Client: The target is a NUDIX hydrolase from Paracoccaceae.

Target sequence: MKQTAPEQFHPSPAKKSGSQIAALCWRMHRGRVQVLLITSRDTGRWIVPKGWPMVGKTAAEAAATEAWEEAGVQGALETDEPIGRYGYDKQRAAKAPLPCDVSVYALRVSALAEKFPERKERRRKWFDARKAARKVAEPELRSLLAGLCLDGQNLSQRPAQEKAT

Starting minibinder: MTADEARREKQRLLEALRADVNSPEAGRDLRRLLAIRDYFDASEMAELHTVLRELRRRARSPENAALIREVMREIR

Modelled complex:
């Protein structure tokens, strides 16, 4: 019986919007949750590592792979369930923007490698979680980052509705 | 160019690259994939990214490996 294994990605032809995965790369530093952000190649804006699903990998595994390729992150996935989701419109030169829904997976960082596939193309930087929330553009990603907290040794997210208007 | 034309072109280019990522034509084929990327749907983008990761592992030329990385970054 293998019913509990996370479902691996299988390509589906008729999708009209994008489904992507992202890594929320985090650490504890001096009692605070910090998040690693990278610069986007085109605009230099701060984003999280993200990309398309990968054949033969779970969504969480694909997120960890993107974190390695884009940011040199080595670490551990906490769960196969996303910690949050956000949407954005992927810009395209010849066509209307592609709406993308991004599932975000928490990845506890143990090390940052100095050599990794995109080291010359990306800046990477640690931010306290609340500051990281102010650096990213997407509203749901801002809310996700602003609400990060620890539940024991696991990263968790407080719902935005716990805050006043 | 139509989405069906782009899909057929993508398929042809990937078949050539999978047959020999180290051929003299590989760089031109990779640049062509980049030039038409905006015509791909999300399923095609995910499949393309997976194939490009495989091709990157097989590429012997540092120039082709770097170009494969560039295409992968552009389709993310």
């Amino acid at each position: 019986m293998k019913q509990t294994a996370p479902e691996q990605f299988h390509p589906s032809p008729a999708k009209k919007s994008g489904s992507q995965i992202a890594a929320l790369c985090w650490r504890m530093h001096r009692g605070r949750v910090q998040v690693l952000l990278i610069t986007s190649r085109d605009t230099g804006r701060w984003i999280v590592p993200k990309g398309w699903p990968m054949v033969g990998k779970t969504a969480a595994e694909a997120a960890a792979t993107e974190a390695w390729e884009e940011a040199g992150v080595q670490g551990a996935l906490e769960t196969d369930e996303p910690i949050g989701r956000y949407g954005y419109d992927k810009q395209r030169a010849a066509k209307a923007p592609l709406p993308c829904d991004v599932s975000v997976y928490a990845l506890r960082v143990s090390a940052l490698a100095e050599k990794f596939p995109e080291r010359k193309e990306r800046r990477r930087k640690w931010f306290d979680a609340r500051k990281a929330a102010r650096k990213v553009a997407e509203p749901e990603l801002r809310s996700l980052l602003a609400g990060l907290c620890l539940d024991g040794q696991n990263l968790s997210q407080r719902p935005a509705q716990e805050k006043a208007t | 160019m139509t989405a069906d034309e782009a899909r057929r072109e993508k398929q042809r280019l990937l078949e050539a690259l999978r047959a020999d990522v180290n051929s003299p034509e590989a760089g031109r084929d990779l640049r062509r994939l980049l030039a038409i990327r905006d015509y791909f749907d999300a399923s095609e983008m995910a499949e393309l990214h997976t194939v490009l990761r495989e091709l990157r592992r097989r590429a012997r030329s540092p120039e082709n490996a770097a170009l494969i990385r560039e295409v992968m970054r552009e389709i993310r």

Consultant: All structures and outcomes here are a model's predictions, plausible but unverified by measurement.

Client: The binder's Ala42, in helix 3, rests against target Trp52. How does the A42F mutant stack up against the starting sequence?

Consultant: Behind it in predicted binding. The model finds no reliable placement, perhaps because the ring crowds the site.

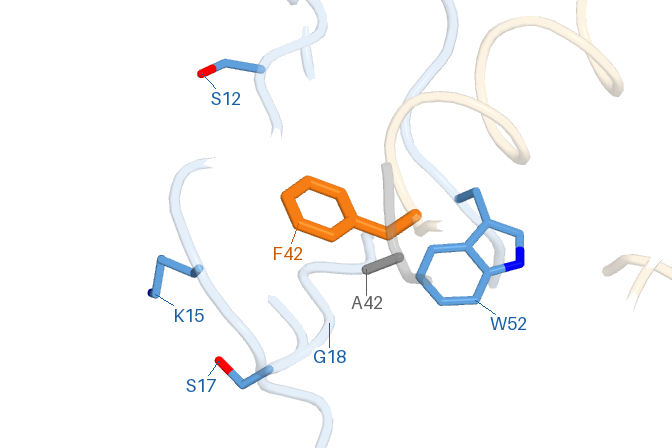
A42F near target Ser12, Lys15, Ser17, Gly18 and Trp52, with the old side chain gray, the new orange and target residues blue. Dashes in these pictures mark polar contacts in a single prediction; the text goes by what most predictions agree on, which may be fewer bonds.

Client: Phe40, in a binder loop, grazes target Arg92. Does F40I do anything to binding at all?

Consultant: Yes, it greatly strengthens predicted binding, and this mutant becomes the parent sequence. Ile40 has no lasting target contact, though binder Ile75 gains a backbone hydrogen bond to target Lys90. The benefit may be indirect, through the loop's shape.

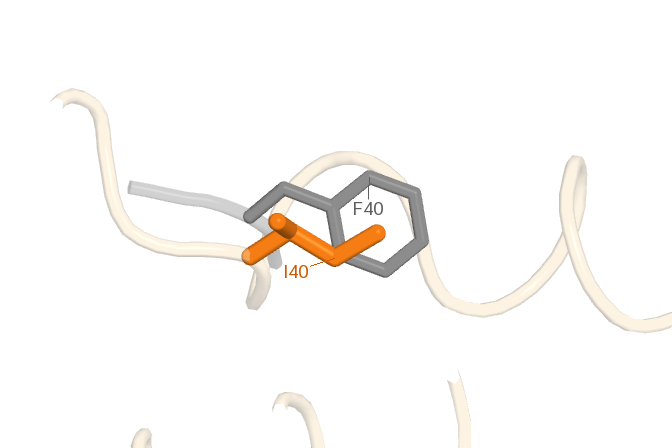
F40I, with no target residue close enough to draw.

Client: Glu47, in binder helix 3, brushes target Val55. Is E47W likely to reinforce the interaction?

Consultant: No, it is likely undermined severely, with no dependable pose. So faint an original contact doesn't explain the loss.

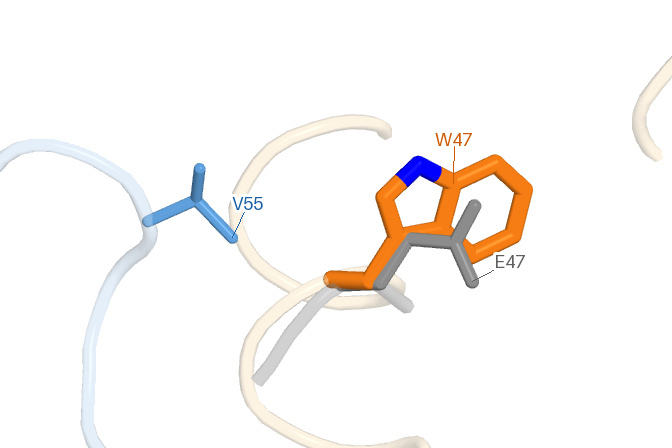
E47W beside target Val55.

Client: Thr50, on the same helix, lies against target Val55 and hydrogen-bonds to its backbone. Which direction does binding move with T50I?

Consultant: Sharply downward in the prediction, leaving the pose uncertain. Isoleucine lacks threonine's hydroxyl, so losing that hydrogen bond is a plausible cause.

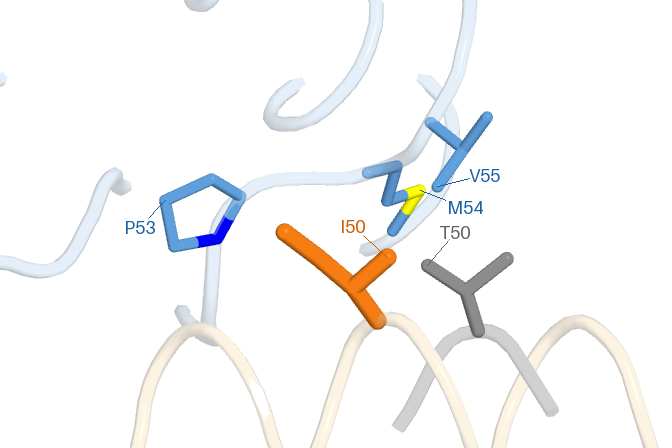
T50I with target Pro53, Met54 and Val55.

Client: Asp38, in binder helix 2, touches target Arg92 and Ala94 and hydrogen-bonds to the backbone of Ala93 and Ala94. How does D38S compare with the parent sequence?

Consultant: Far behind it, as modelled. Ser38 makes only a backbone hydrogen bond to target Lys95. Serine probably cannot replace a carboxylate's grip on this loop.

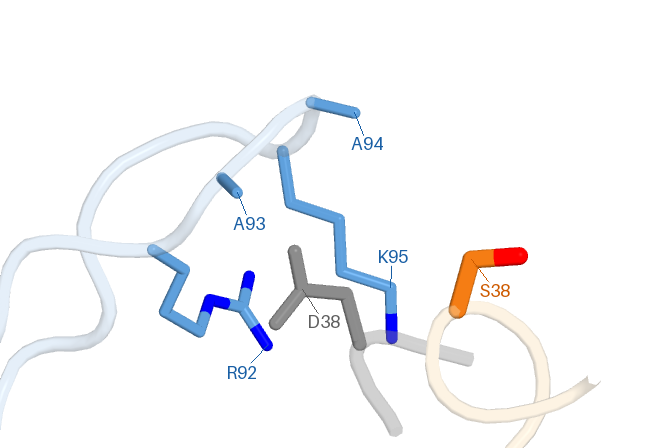
D38S with target Arg92, Ala93, Ala94 and Lys95.

Client: Back at binder Thr50, bonded to target Val55, does T50N affect binding?

Consultant: Yes, it is predicted to strengthen it, and joins F40I in the parent sequence. Asn50 hydrogen-bonds to the backbones of target Pro53 and Val55 and nestles against Met54 and Val55. An amide can both donate and accept hydrogen bonds, which probably suits this exposed backbone, whereas isoleucine's side chain does neither.

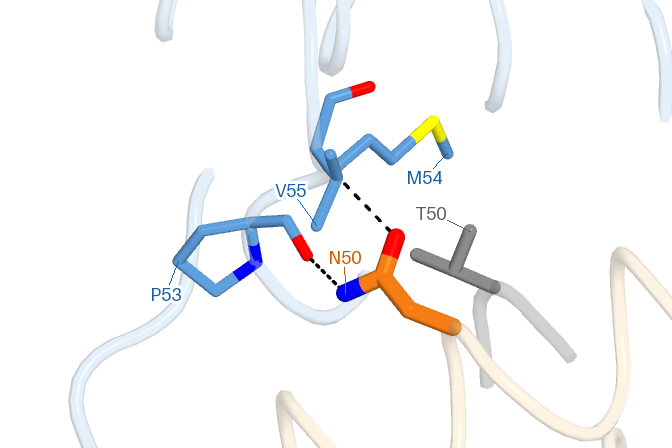
T50N with target Pro53, Met54 and Val55.

Client: In binder helix 3, Ala46 skims target Trp52 and Pro53, and Arg56 forms a salt bridge with target Glu69. Is A46L+R56F likely to reinforce the interaction?

Consultant: No, it is likely much weakened. Leu46 reaches target Phe9, Pro11 and Pro53, but Phe56 finds no stable partner, and binder Asp38 loses part of its hold. Either the lost bridge or the added bulk could be responsible.

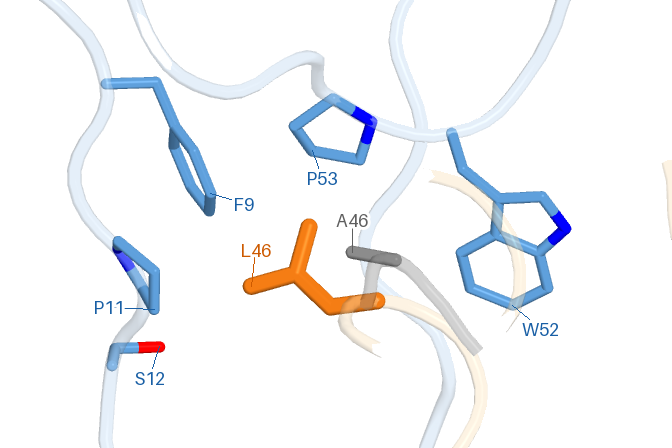
A46L with target Phe9, Pro11, Ser12, Trp52 and Pro53.

Client: In binder helix 4, Glu70 currently has no steady partner, while Arg73 lies against target Arg41 and pairs with target Glu121. Which way does binding move with E70R+R73K?

Consultant: Steeply downward, the model predicts. Lys73 keeps the salt bridge and Arg70 remains unengaged, but binder Asp38, Glu74 and Ile75 lose backbone hydrogen bonds. The local contacts don't single out either substitution.

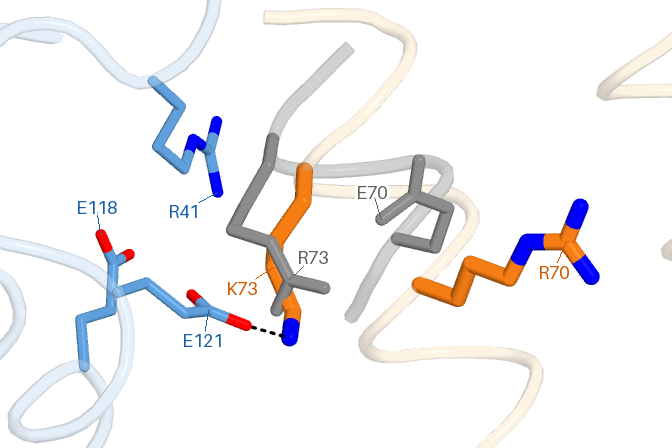
E70R+R73K with target Arg41, Glu118 and Glu121.

Client: Arg53, in binder helix 3, leans on target Met54 and bridges to Glu69. How does R53M stack up?

Consultant: Behind the parent sequence in predicted binding. Met53 only grazes target Thr65 and Glu69, suggesting that this acidic patch prefers a positive partner.

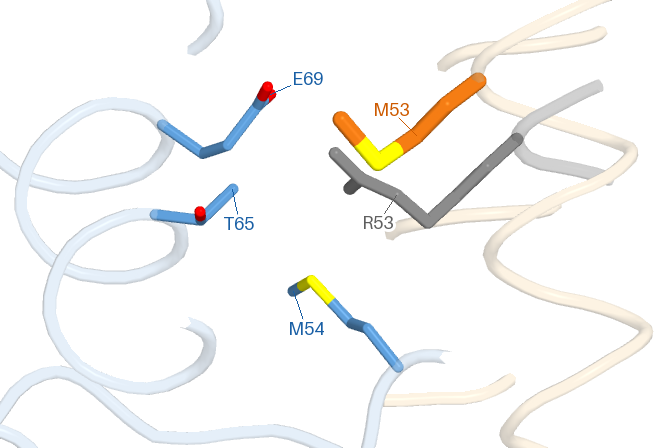
R53M with target Met54, Thr65 and Glu69.

Client: Binder Glu70 still lacks a steady contact. Does E70K alone do anything?

Consultant: Not really; it is predicted to be neutral, and the parent sequence keeps glutamate. Lys70 sits near the similarly charged target Arg41, apparently at little cost.

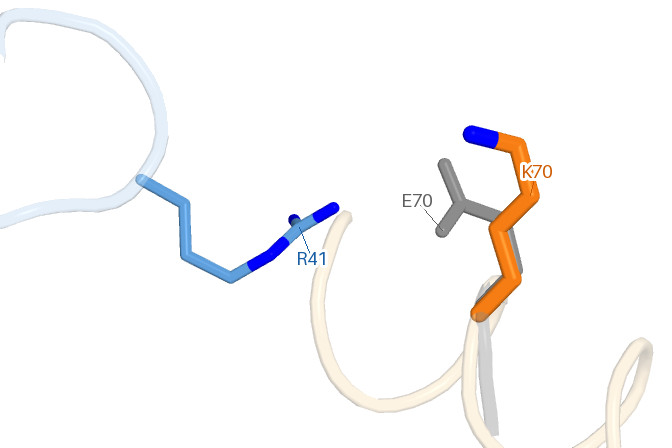
E70K beside target Arg41.

Client: Binder Asp38 holds the target loop from Arg92 to Ala94. Is D38R likely to reinforce the interaction?

Consultant: No, it is likely undermined badly. Arg38 scarcely reaches target Ala93, and the binder shifts position. Together with serine's result, this suggests the loop needs aspartate's compact, negative hydrogen-bond acceptor.

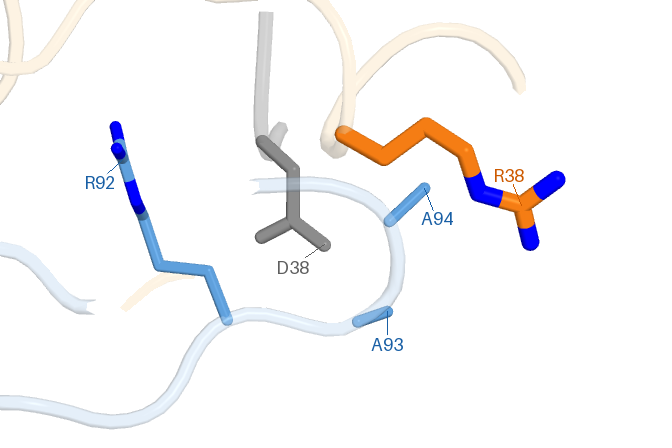
D38R with target Arg92, Ala93 and Ala94.

Client: Binder Glu74, in helix 4, has a salt bridge to target Arg41 and a backbone hydrogen bond to Lys90. Where does binding go with E70A+E74L, which also replaces the binder's unpaired Glu70?

Consultant: Far downward, by prediction. Neither new residue engages the target steadily. Since position 70 tolerates lysine, losing Glu74 is the likelier cause, though no mutant isolates it.

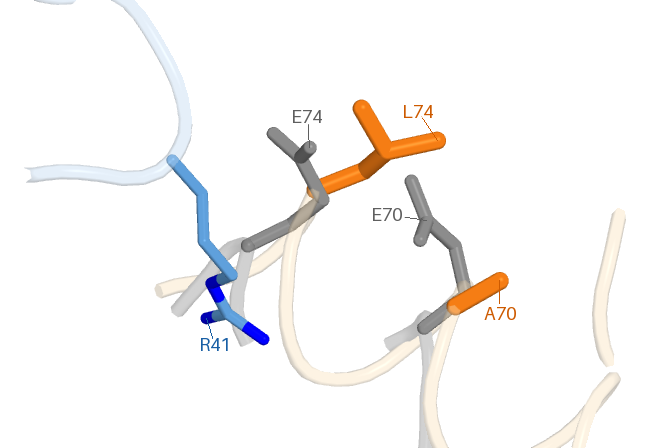
E70A+E74L beside target Arg41.

Client: His49, in binder helix 3, touches target Trp52. The binder's terminal Arg76 bridges to target Glu66, Glu69, Glu70 and Glu118, and contacts Gln20, Lys50 and Gly51. How does H49S+R76K compare?

Consultant: Ahead in predicted binding, so both substitutions enter the parent sequence. Ser49 still touches Trp52. Lys76 keeps those bridges except the one to Glu69 and makes a backbone hydrogen bond to target Lys90, while binder Arg53 gains a bridge to target Glu66. The charges may pair more comfortably, but either substitution could supply the gain.

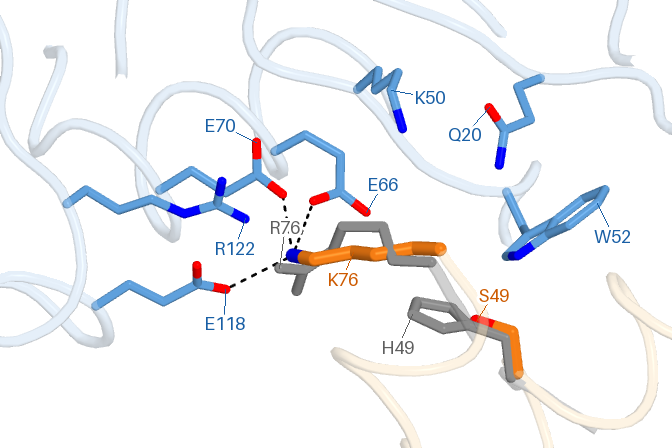
H49S+R76K with target Gln20, Lys50, Trp52, Glu66, Glu70, Glu118 and Arg122.

Client: Met45, in binder helix 3, rests on target Trp52, while Met72, in helix 4, has no persistent target contact. Does M45L+M72R change binding?

Consultant: Yes, it is expected to weaken it. Leu45 still meets Trp52, and Arg72 bridges to target Glu66 and Glu69, but binder Arg53 and Arg56 each lose a bridge there. Arg72 may simply compete with them, although leucine could also contribute.

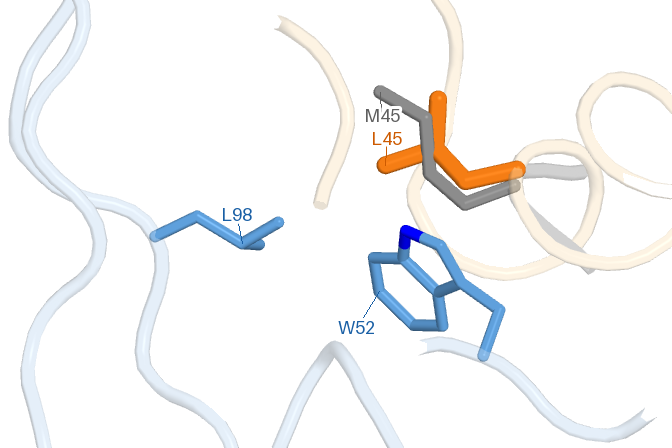
M45L with target Trp52 and Leu98.

Client: Binder Arg53 contacts target Met54, Glu66 and Glu69; binder Arg73 touches target Arg41 and Glu118 and bridges to Glu121. Which direction does R53K+R73S take binding?

Consultant: Downward, as computed. Lys53 keeps the same partners, whereas Ser73 touches and hydrogen-bonds to Arg41 alone. The missing Glu121 bridge is a plausible cause, though the substitutions aren't separated.

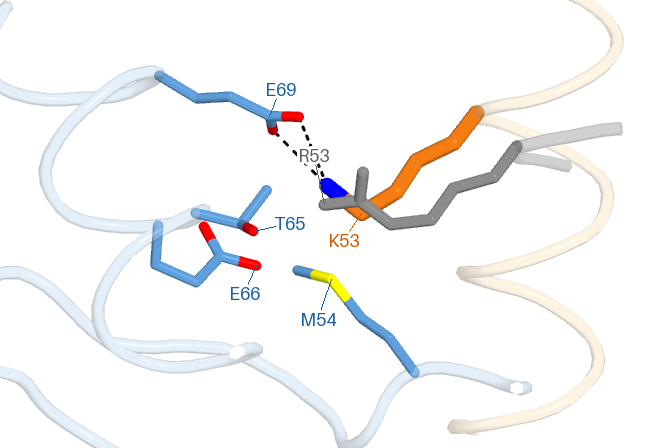
R53K with target Met54, Thr65, Glu66 and Glu69.

Client: With binder Met45 still against target Trp52, how does M45K stack up?

Consultant: Far behind the parent sequence, in the model. Lys45 still touches Trp52, but binder Asp38 and Tyr39 lose contacts with the target's Arg92 to Lys95 loop. A charge may be poorly accommodated where methionine offers nonpolar packing.

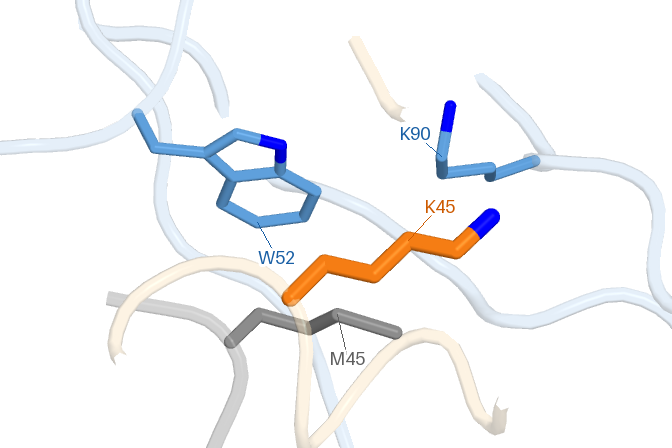
M45K with target Trp52 and Lys90.

Client: Which design comes out best overall?

Consultant: F40I+H49S+T50N+R76K, predicted to bind far better than the start, with a confidently modelled interface.

Final sequence: MTADEARREKQRLLEALRADVNSPEAGRDLRRLLAIRDYIDASEMAELSNVLRELRRRARSPENAALIREVMREIK

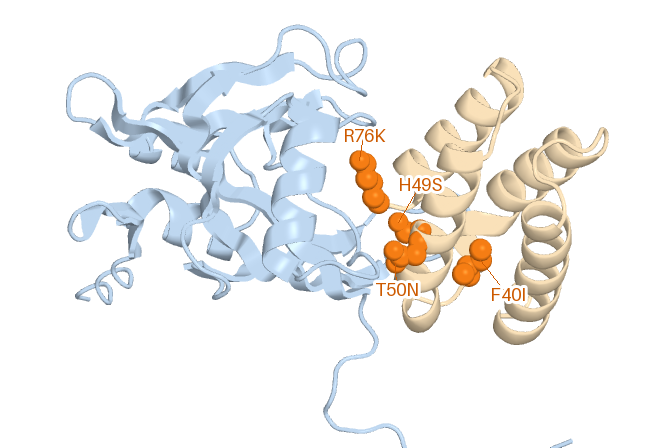
The final complex, with the target pale blue, the binder pale orange and side chains that differ from the start as orange spheres.

Client: What does this target want from a binder?

Consultant: The predictions favor polar side chains that grip the target's loop backbones: aspartate at binder position 38 and asparagine at 50. They also favor nonpolar methionine at 45 against target Trp52, and isoleucine over phenylalanine at 40, apparently for indirect reasons.

Matching charges seem to carry much of the rest, though that evidence comes mostly from paired substitutions. Binder Arg53, Arg56 and Lys76 face the glutamate cluster around target Glu66 and Glu69, binder Arg73 pairs with target Glu121, and binder Glu74 with target Arg41.

On the binder, the predictions argue against large aromatics at 42 or 47, lysine at 45, and hydrophobic replacements at 50 or 53. Added contacts deserve caution whenever they come at the expense of existing salt bridges or backbone hydrogen bonds.